# Designing a nanobody against a DUF2635 protein

The target is a DUF2635 domain-containing protein from Sphingomonadaceae: MSKTRPAYIVRNFKDAGTEQRFSKGEVKPIAVGQFDDWKLAGLVREPNADELKAARLENSAEAKPA

The starting binder is a 113-residue nanobody: DVQLVESGGGLVQPGGSLRLSCAASESIAHIRVLAWYRQGPGEQRELVAVITSSGSKAYADSVKGRFTISRDNAKNMVYLLMSNLRPEDTAVYYCNRDGRIPWGQGTQVTVSS

Backbone model:
Amino acid sequence: MSKTRPAYIVRNFKDAGTEQRFSKGEVKPIAVGQFDDWKLAGLVREPNADELKAARLENSAEAKPA
Amino acid sequence: DVQLVESGGGLVQPGGSLRLSCAASESIAHIRVLAWYRQGPGEQRELVAVITSSGSKAYADSVKGRFTISRDNAKNMVYLLMSNLRPEDTAVYYCNRDGRIPWGQGTQVTVSS
């Protein structure tokens, strides 16, 4: 399995392979190799510190919703 | 640098289909990102579809799953199959690697009833 890294979504788009939709403003894990390619295409960028903190808090709150 | 030449544009009715082609001057097998962009009248150029060297594809939300990008490394071609075309798809379509200059001349797609 490939490593992932957090990515800030720059624009709305859909990954055709997974059917996953990405919304502008989200921070989502993306495979490292795919991140580099999608950043080059202008779809994602590195999140800033505040964006990363917000994503970590959101992810922690949703991890165990039961 | 690699030259990319777009073709296949034209006038088409709403709901119609059109296949755009992008011919590369050299091998595209190692080009990490190839993409179609479009620019409508008075609009900024926008990304439409992306295909990577690993075969991953991504599409702008504006095309709503109506477009399919593909690449044929053996023929050094990139394609954009457009289906269920709408007037807002009217634009000059460009094939490019990662948005770098220079851009080609593009191919005009006009969707009009």
């Amino acid at each position: 399995m490939s490593k992932t890294r957090p990515a800030y979504i720059v624009r709305n788009f859909k990954d055709a392979g997974t059917e996953q939709r990405f919304s502008k403003g989200e921070v989502k894990p993306i495979a490292v190799g795919q991140f580099d390619d999608w950043k080059l295409a202008g779809l994602v960028r590195e999140p800033n510190a505040d964006e990363l903190k917000a994503a970590r808090l959101e992810n922690s709150a949703e991890a165990k919703p039961a | 640098d690699v030259q990319l030449v777009e073709s296949g544009g034209g006038l088409v009715q709403p709901g119609g289909s059109l296949r755009l082609s992008c011919a590369a001057s050299e091998s595209i097998a190692h080009i990490r990102v190839l993409a179609w962009y479009r620019q409508g009248p008075g609009e900024q150029r926008e990304l439409v579809a992306v295909i990577t060297s690993s075969g991953s594809k991504a599409y702008a939300d504006s095309v709503k799953g109506r477009f399919t990008i593909s690449r044929d490394n053996a023929k050094n071609m990139v394609y954009l199959l457009m289906s269920n075309l709408r007037p807002e798809d009217t634009a000059v379509y460009y094939c490019n690697r990662d948005g770098r200059i220079p851009w080609g001349q593009g191919t005009q797609v006009t969707v009009s009833s």

Nanobody residues are numbered sequentially, without an antibody numbering scheme. All structures and binding effects described here are computed, and none was measured.

The site has two parts. Along a target strand, K14 and neighboring A16 form backbone hydrogen bonds with binder Y59 and K57 in CDR2. Framework D61 bonds to target N12 and forms a salt bridge with R21. On a target helix, acidic D37 pairs with binder R32 in CDR1, while L40 and A41 meet binder V33. Target F13, W38 and L43 add hydrophobic surface. Each round edits the parent, meaning the best design so far.

Round 1. V50→S + S56→T + Y59→L is predicted to be a strongly affinity-reducing change. In the parent, binder V50 rests on target A41, S56 grazes Q34, and Y59 lies against A16. The variant has no reliable docked structure. Polar serine may suit A41 poorly, but the edits cannot be judged separately.

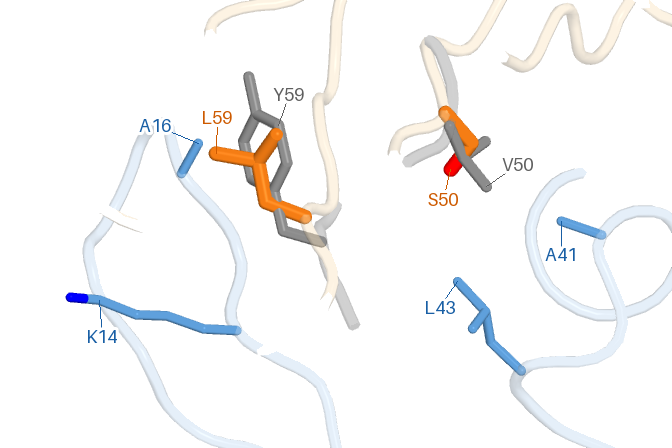
Y59→L and V50→S near target K14, A16, A41 and L43, with old side chains gray, new ones orange and target residues blue. Throughout, dashed lines are the polar contacts of just the one model drawn; the text goes by what most predictions agree on, which may be fewer bonds.

Round 2. With V33→W, predicted affinity falls far below the parent's. Binder V33 nestles against target D37, L40 and A41, and with tryptophan there the complex cannot be modelled with confidence. The large indole ring probably does not fit against the helix.

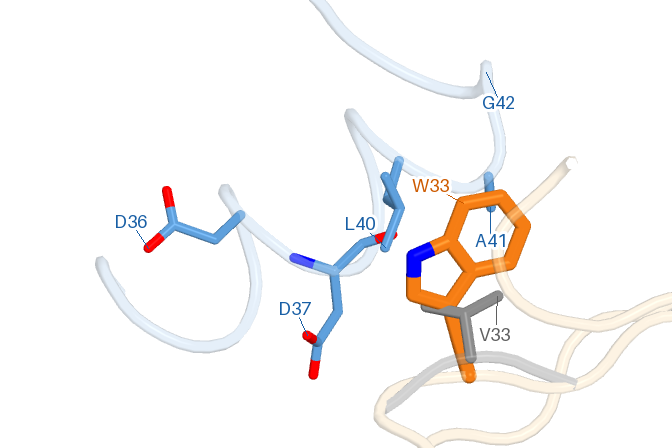
V33→W, overlaid on the parent's pose, near target D37, L40 and A41.

Round 3. The Y59→K variant's computed affinity is roughly maintained. Lysine gives up tyrosine's packing on target A16 but keeps the hydrogen bond to K14. That bond joins two backbones, so it needs no particular side chain, and the ring appears dispensable.

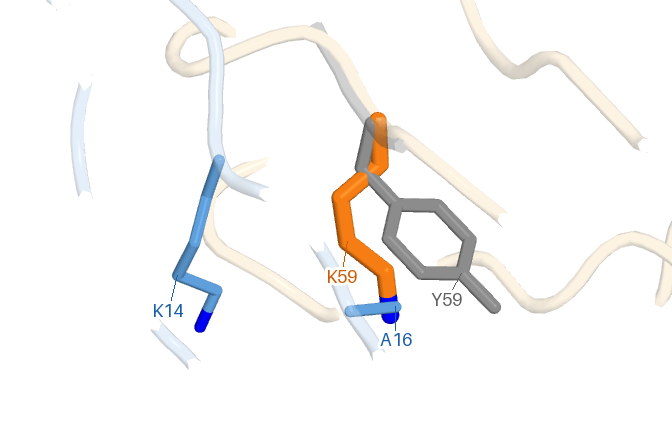
Y59→K beside target K14 and A16.

Round 4. Owing to R32→P + V33→M + D98→F, the modelled complex weakens greatly. No dependable binding geometry emerges. Proline cannot reproduce binder R32's salt bridge to target D37 or its hydrogen bond to the D36 backbone. The other edits enlarge side chains that already touch target L40, so crowding may contribute.

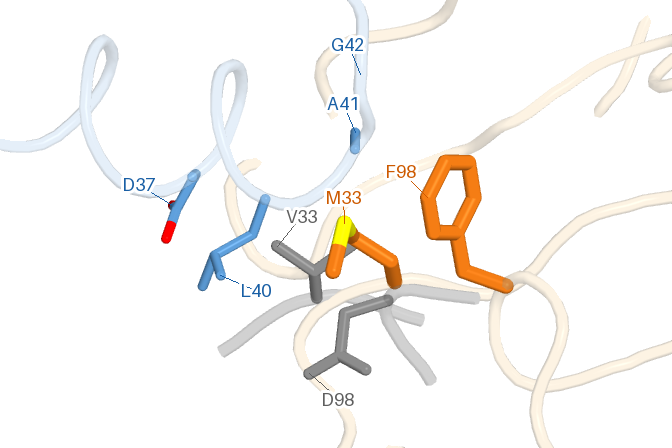
V33→M and D98→F near target D37, L40 and A41.

Round 5. R32→Y + V50→L + D98→K is expected to reduce affinity sharply. The binder's position becomes uncertain. Tyrosine removes the positive charge facing target D37, leucine adds bulk at A41, and lysine reverses the charge beside L40. Any of these could be responsible.

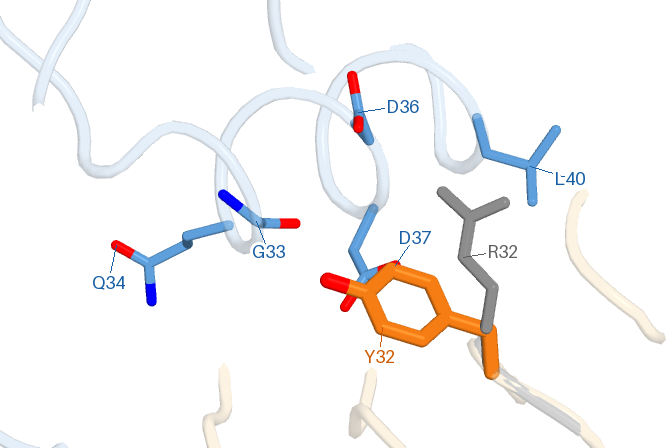
R32→Y, overlaid on the parent's pose, near target D36, D37 and L40.

Round 6. With S54→R + Y59→Q + G99→N, predicted affinity rises above the parent's. Binder Q59 keeps the backbone bond to target K14 and packs against that residue instead of A16. Positions 54 and 99 had no stable contact, but R54 now brushes target D37 and N99 brushes L40. Arginine plausibly suits the acidic helix, although no edit can take sole credit. This variant becomes the parent.

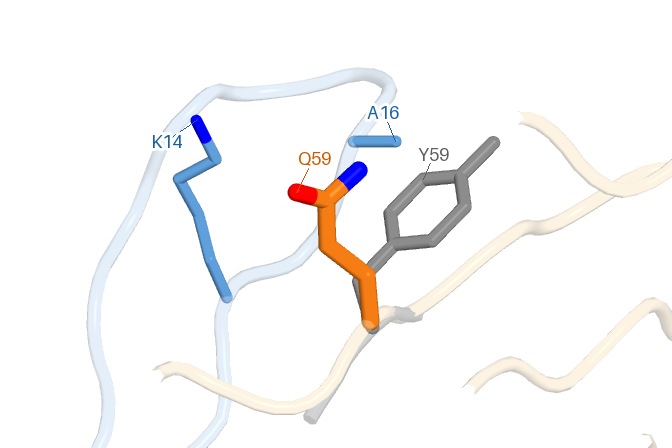
Y59→Q beside target K14 and A16.

Round 7. The S56→N variant's computed affinity stays about level. In this parent, binder S56 hydrogen-bonds to target Q34, whereas asparagine makes only glancing contact with it. The bond seems to contribute little, and the parent is kept.

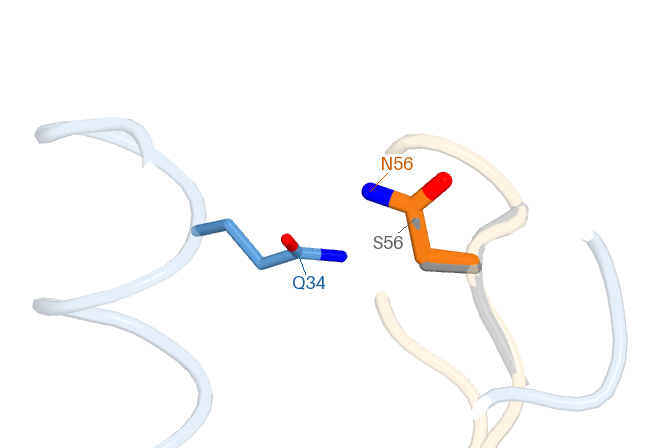
S56→N beside target Q34.

Round 8. Owing to R32→L + V33→I + T52→L, the predicted complex weakens severely. All three binder positions contact target D37 in the parent, and the variant has no convincing placement. Leucines replace a cation and a hydroxyl group, probably leaving that carboxylate in unfavorably nonpolar surroundings.

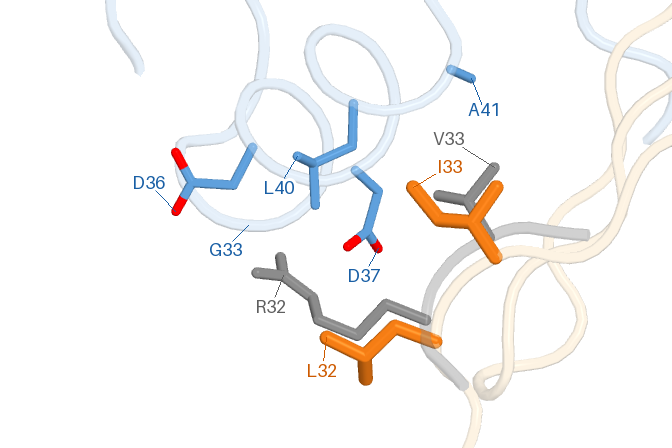
V33→I and R32→L near target D36, D37, L40 and A41.

Round 9. R32→Y + S56→T + Q59→Y is predicted to be a large loss for affinity. The parent's R32 pairs with target D37, S56 bonds to Q34, and Q59 lies along K14. The variant's contacts cannot be reliably assigned. As in round 5, the lost salt bridge is a suspect, though it is not tested alone.

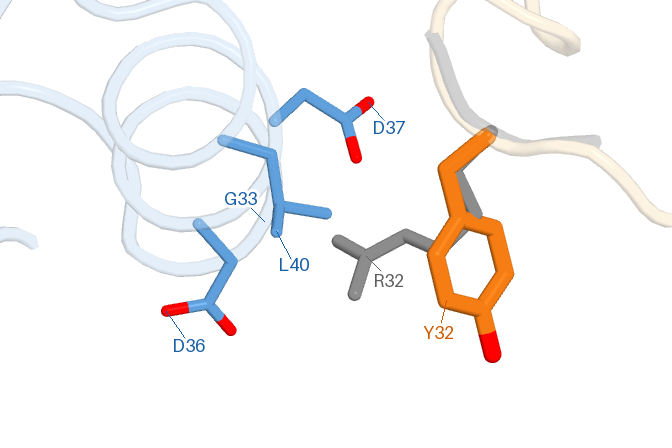
R32→Y, overlaid on the parent's pose, near target D36, D37 and L40.

Round 10. With A58→V, modelled affinity increases over the parent's. Binder A58 reaches only target F13 in this parent, while valine touches F13, W38 and L43. Its branched side chain appears to fill this hydrophobic patch better, outweighing the loss of binder Q59's packing on target K14. This single edit is carried forward.

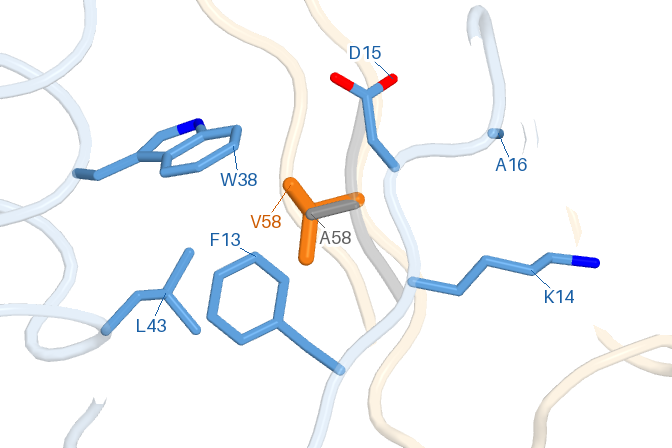
A58→V among target F13, W38 and L43.

Round 11. The Q59→Y variant's predicted affinity decreases. Both residues make the backbone bond to target K14, but glutamine forms a further hydrogen bond to it, which tyrosine trades for packing on A16. Binder D61 also loses its backbone bond to target N12. These losses suggest that glutamine supports the strand contact better.

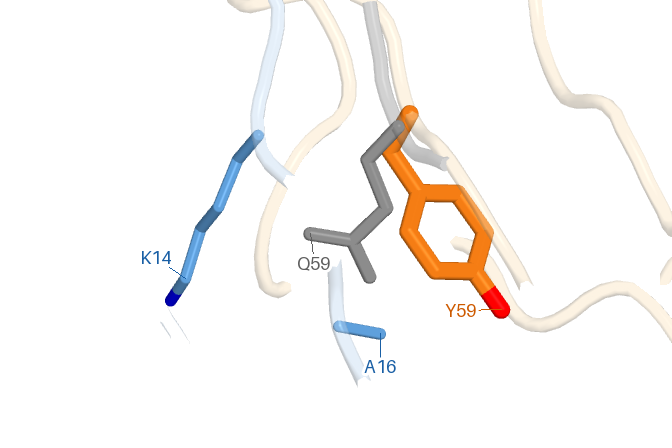
Q59→Y beside target K14 and A16.

Round 12. Owing to T52→K, the computed complex weakens greatly. Binder T52 sits against target D37, so lysine might seem a natural partner, yet no trustworthy docking results. The position probably lacks room for a long side chain, whatever its charge.

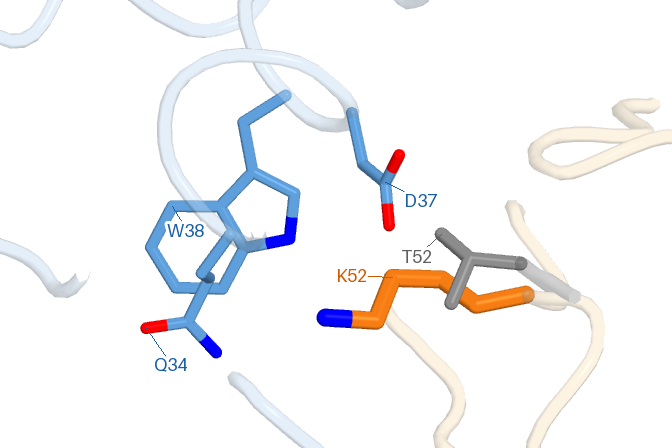
T52→K near target Q34, D37 and W38.

Round 13. R32→K + T52→S + S56→Y is predicted to cut affinity heavily. Binder K32 still touches target L40 but loses arginine's bonds to D36 and D37. S52 gains a hydrogen bond to D37, while Y56 packs against Q34 instead of bonding to it. Binder D61 also loses its hold on target N12. Keeping a positive charge at 32 does not preserve the salt bridge here, perhaps because lysine lacks arginine's reach and broad guanidinium group.

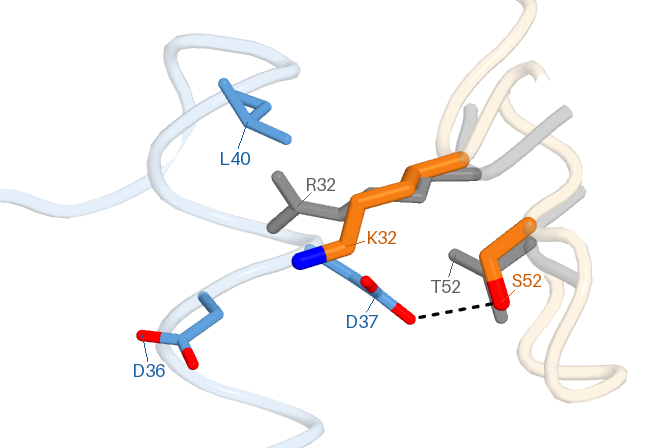
R32→K and T52→S near target D36, D37 and L40.

Round 14. With R32→P + T52→R + R54→K, expected affinity drops far below the parent's. In the current parent, binder R32 and R54 both form salt bridges with target D37. The variant replaces both and cannot be placed confidently. An arginine at 52 does not compensate, consistent with limited room there.

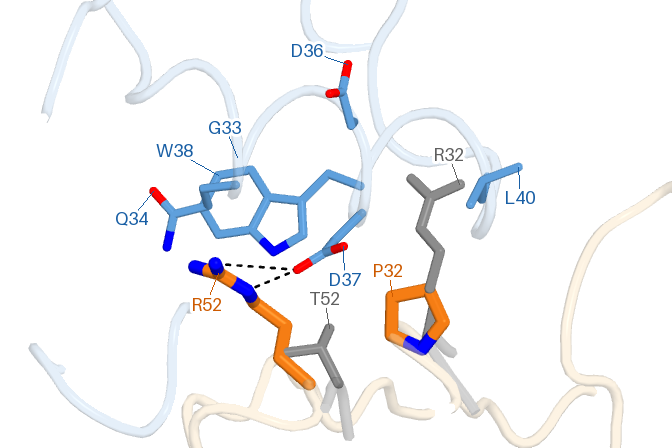
R32→P and T52→R near target D36, D37, W38 and L40.

Round 15. The I31→V + S56→N + I101→P variant's predicted affinity increases. Binder N56 gives up serine's bond to target Q34, hydrogen-bonds to D15 and W38, and packs against W38. Binder N99 gains contact with target A41. Positions 31 and 101 make no lasting contact before or after, so any effect of theirs is probably indirect. Since S56→N was neutral in round 7, its new contacts may depend on V58 or the accompanying edits. This variant becomes the parent.

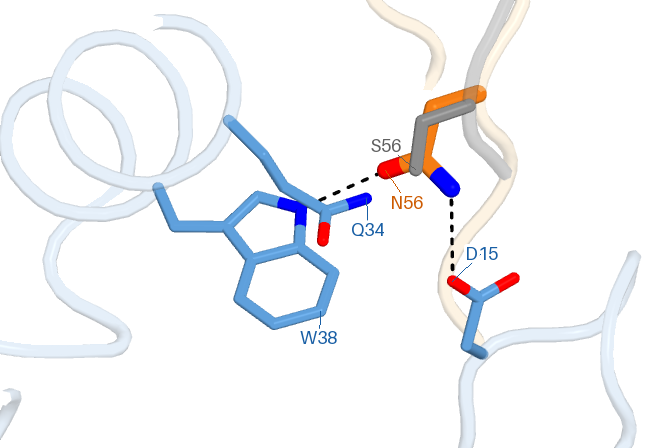
S56→N near target D15, Q34 and W38.

Round 16. Owing to V33→K + T52→P + Q59→L, the modelled complex weakens drastically. No credible bound structure remains. Lysine brings charge and length to valine's place by target L40 and A41, and proline may distort CDR2 beside D37. Leucine replaces glutamine along target K14, but its share of the effect is unknown.

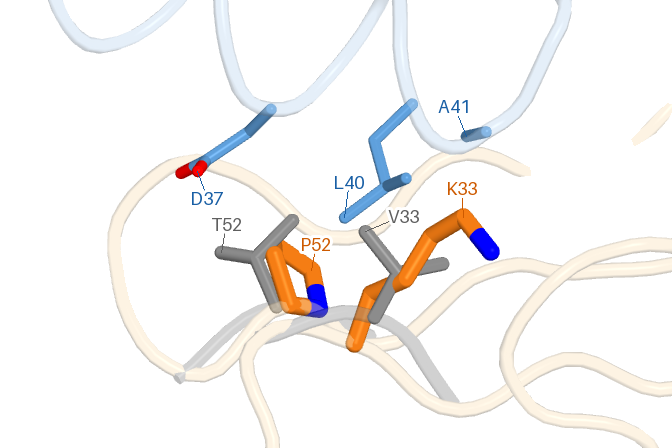
V33→K and T52→P, overlaid on the parent's pose, near target D37, L40 and A41.

Round 17. R54→P + V58→A + N99→G is predicted to be a strongly affinity-reducing change. Binder position 54 loses its salt bridge to target D37 and its packing on G33. A58 retains only F13, and G99 no longer reaches A41. Binder Q59 regains packing on target K14, but the unedited N56 loses its contacts with D15 and W38. This fits the idea that N56 depends on its neighbors.

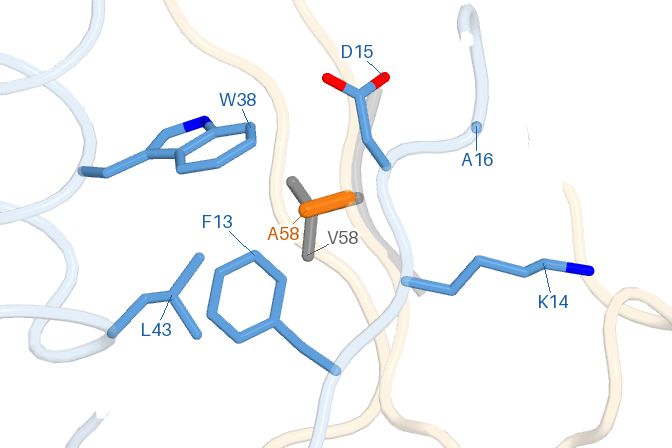
V58→A among target F13, W38 and L43.

The best design is the round 15 variant, which carries I31→V + S54→R + S56→N + A58→V + Y59→Q + G99→N + I101→P. Its predicted binding is far better than the starting design's, and its interface is modelled with moderate confidence.

Its sequence is: DVQLVESGGGLVQPGGSLRLSCAASESIAHVRVLAWYRQGPGEQRELVAVITSRGNKVQADSVKGRFTISRDNAKNMVYLLMSNLRPEDTAVYYCNRDNRPPWGQGTQVTVSS

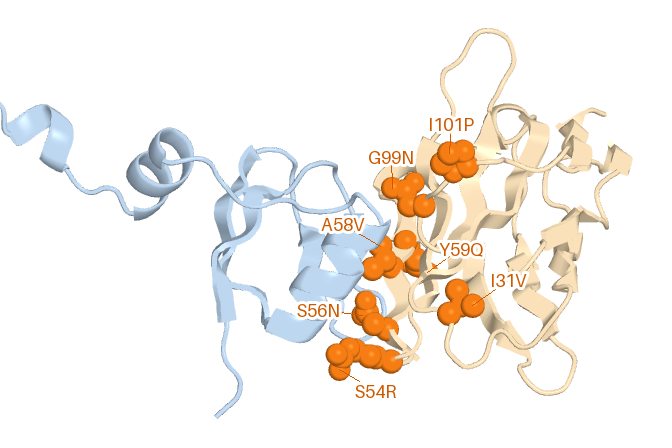
The final complex, with the target pale blue, the binder pale orange and side chains that differ from the start as orange spheres.

Along the target's helix, the predictions favor arginines at binder positions 32 and 54, both pairing with D37. They also favor keeping the compact V33, V50 and T52 against target D37, L40 and A41. Binder D98 and N99 line this helix, and framework L47 covers target L43.

Toward the strand, the predictions favor a small branched hydrophobe, valine, at binder position 58 to meet target F13, W38 and L43. Asparagine at 56 can link target D15 and W38 when its surroundings allow. Glutamine is preferred to tyrosine at 59, and the backbone bonds from binder 57, 59 and 61 are worth preserving, along with D61's salt bridge to target R21.

The clearest edits to avoid are tryptophan at binder 33 and lysine at 52, each predicted to be very damaging alone. Every variant that replaces R32 also fares far worse in the models, though always alongside other edits. This target appears to want positive charge that reaches D37 from either side, with compact side chains where the two proteins meet closely.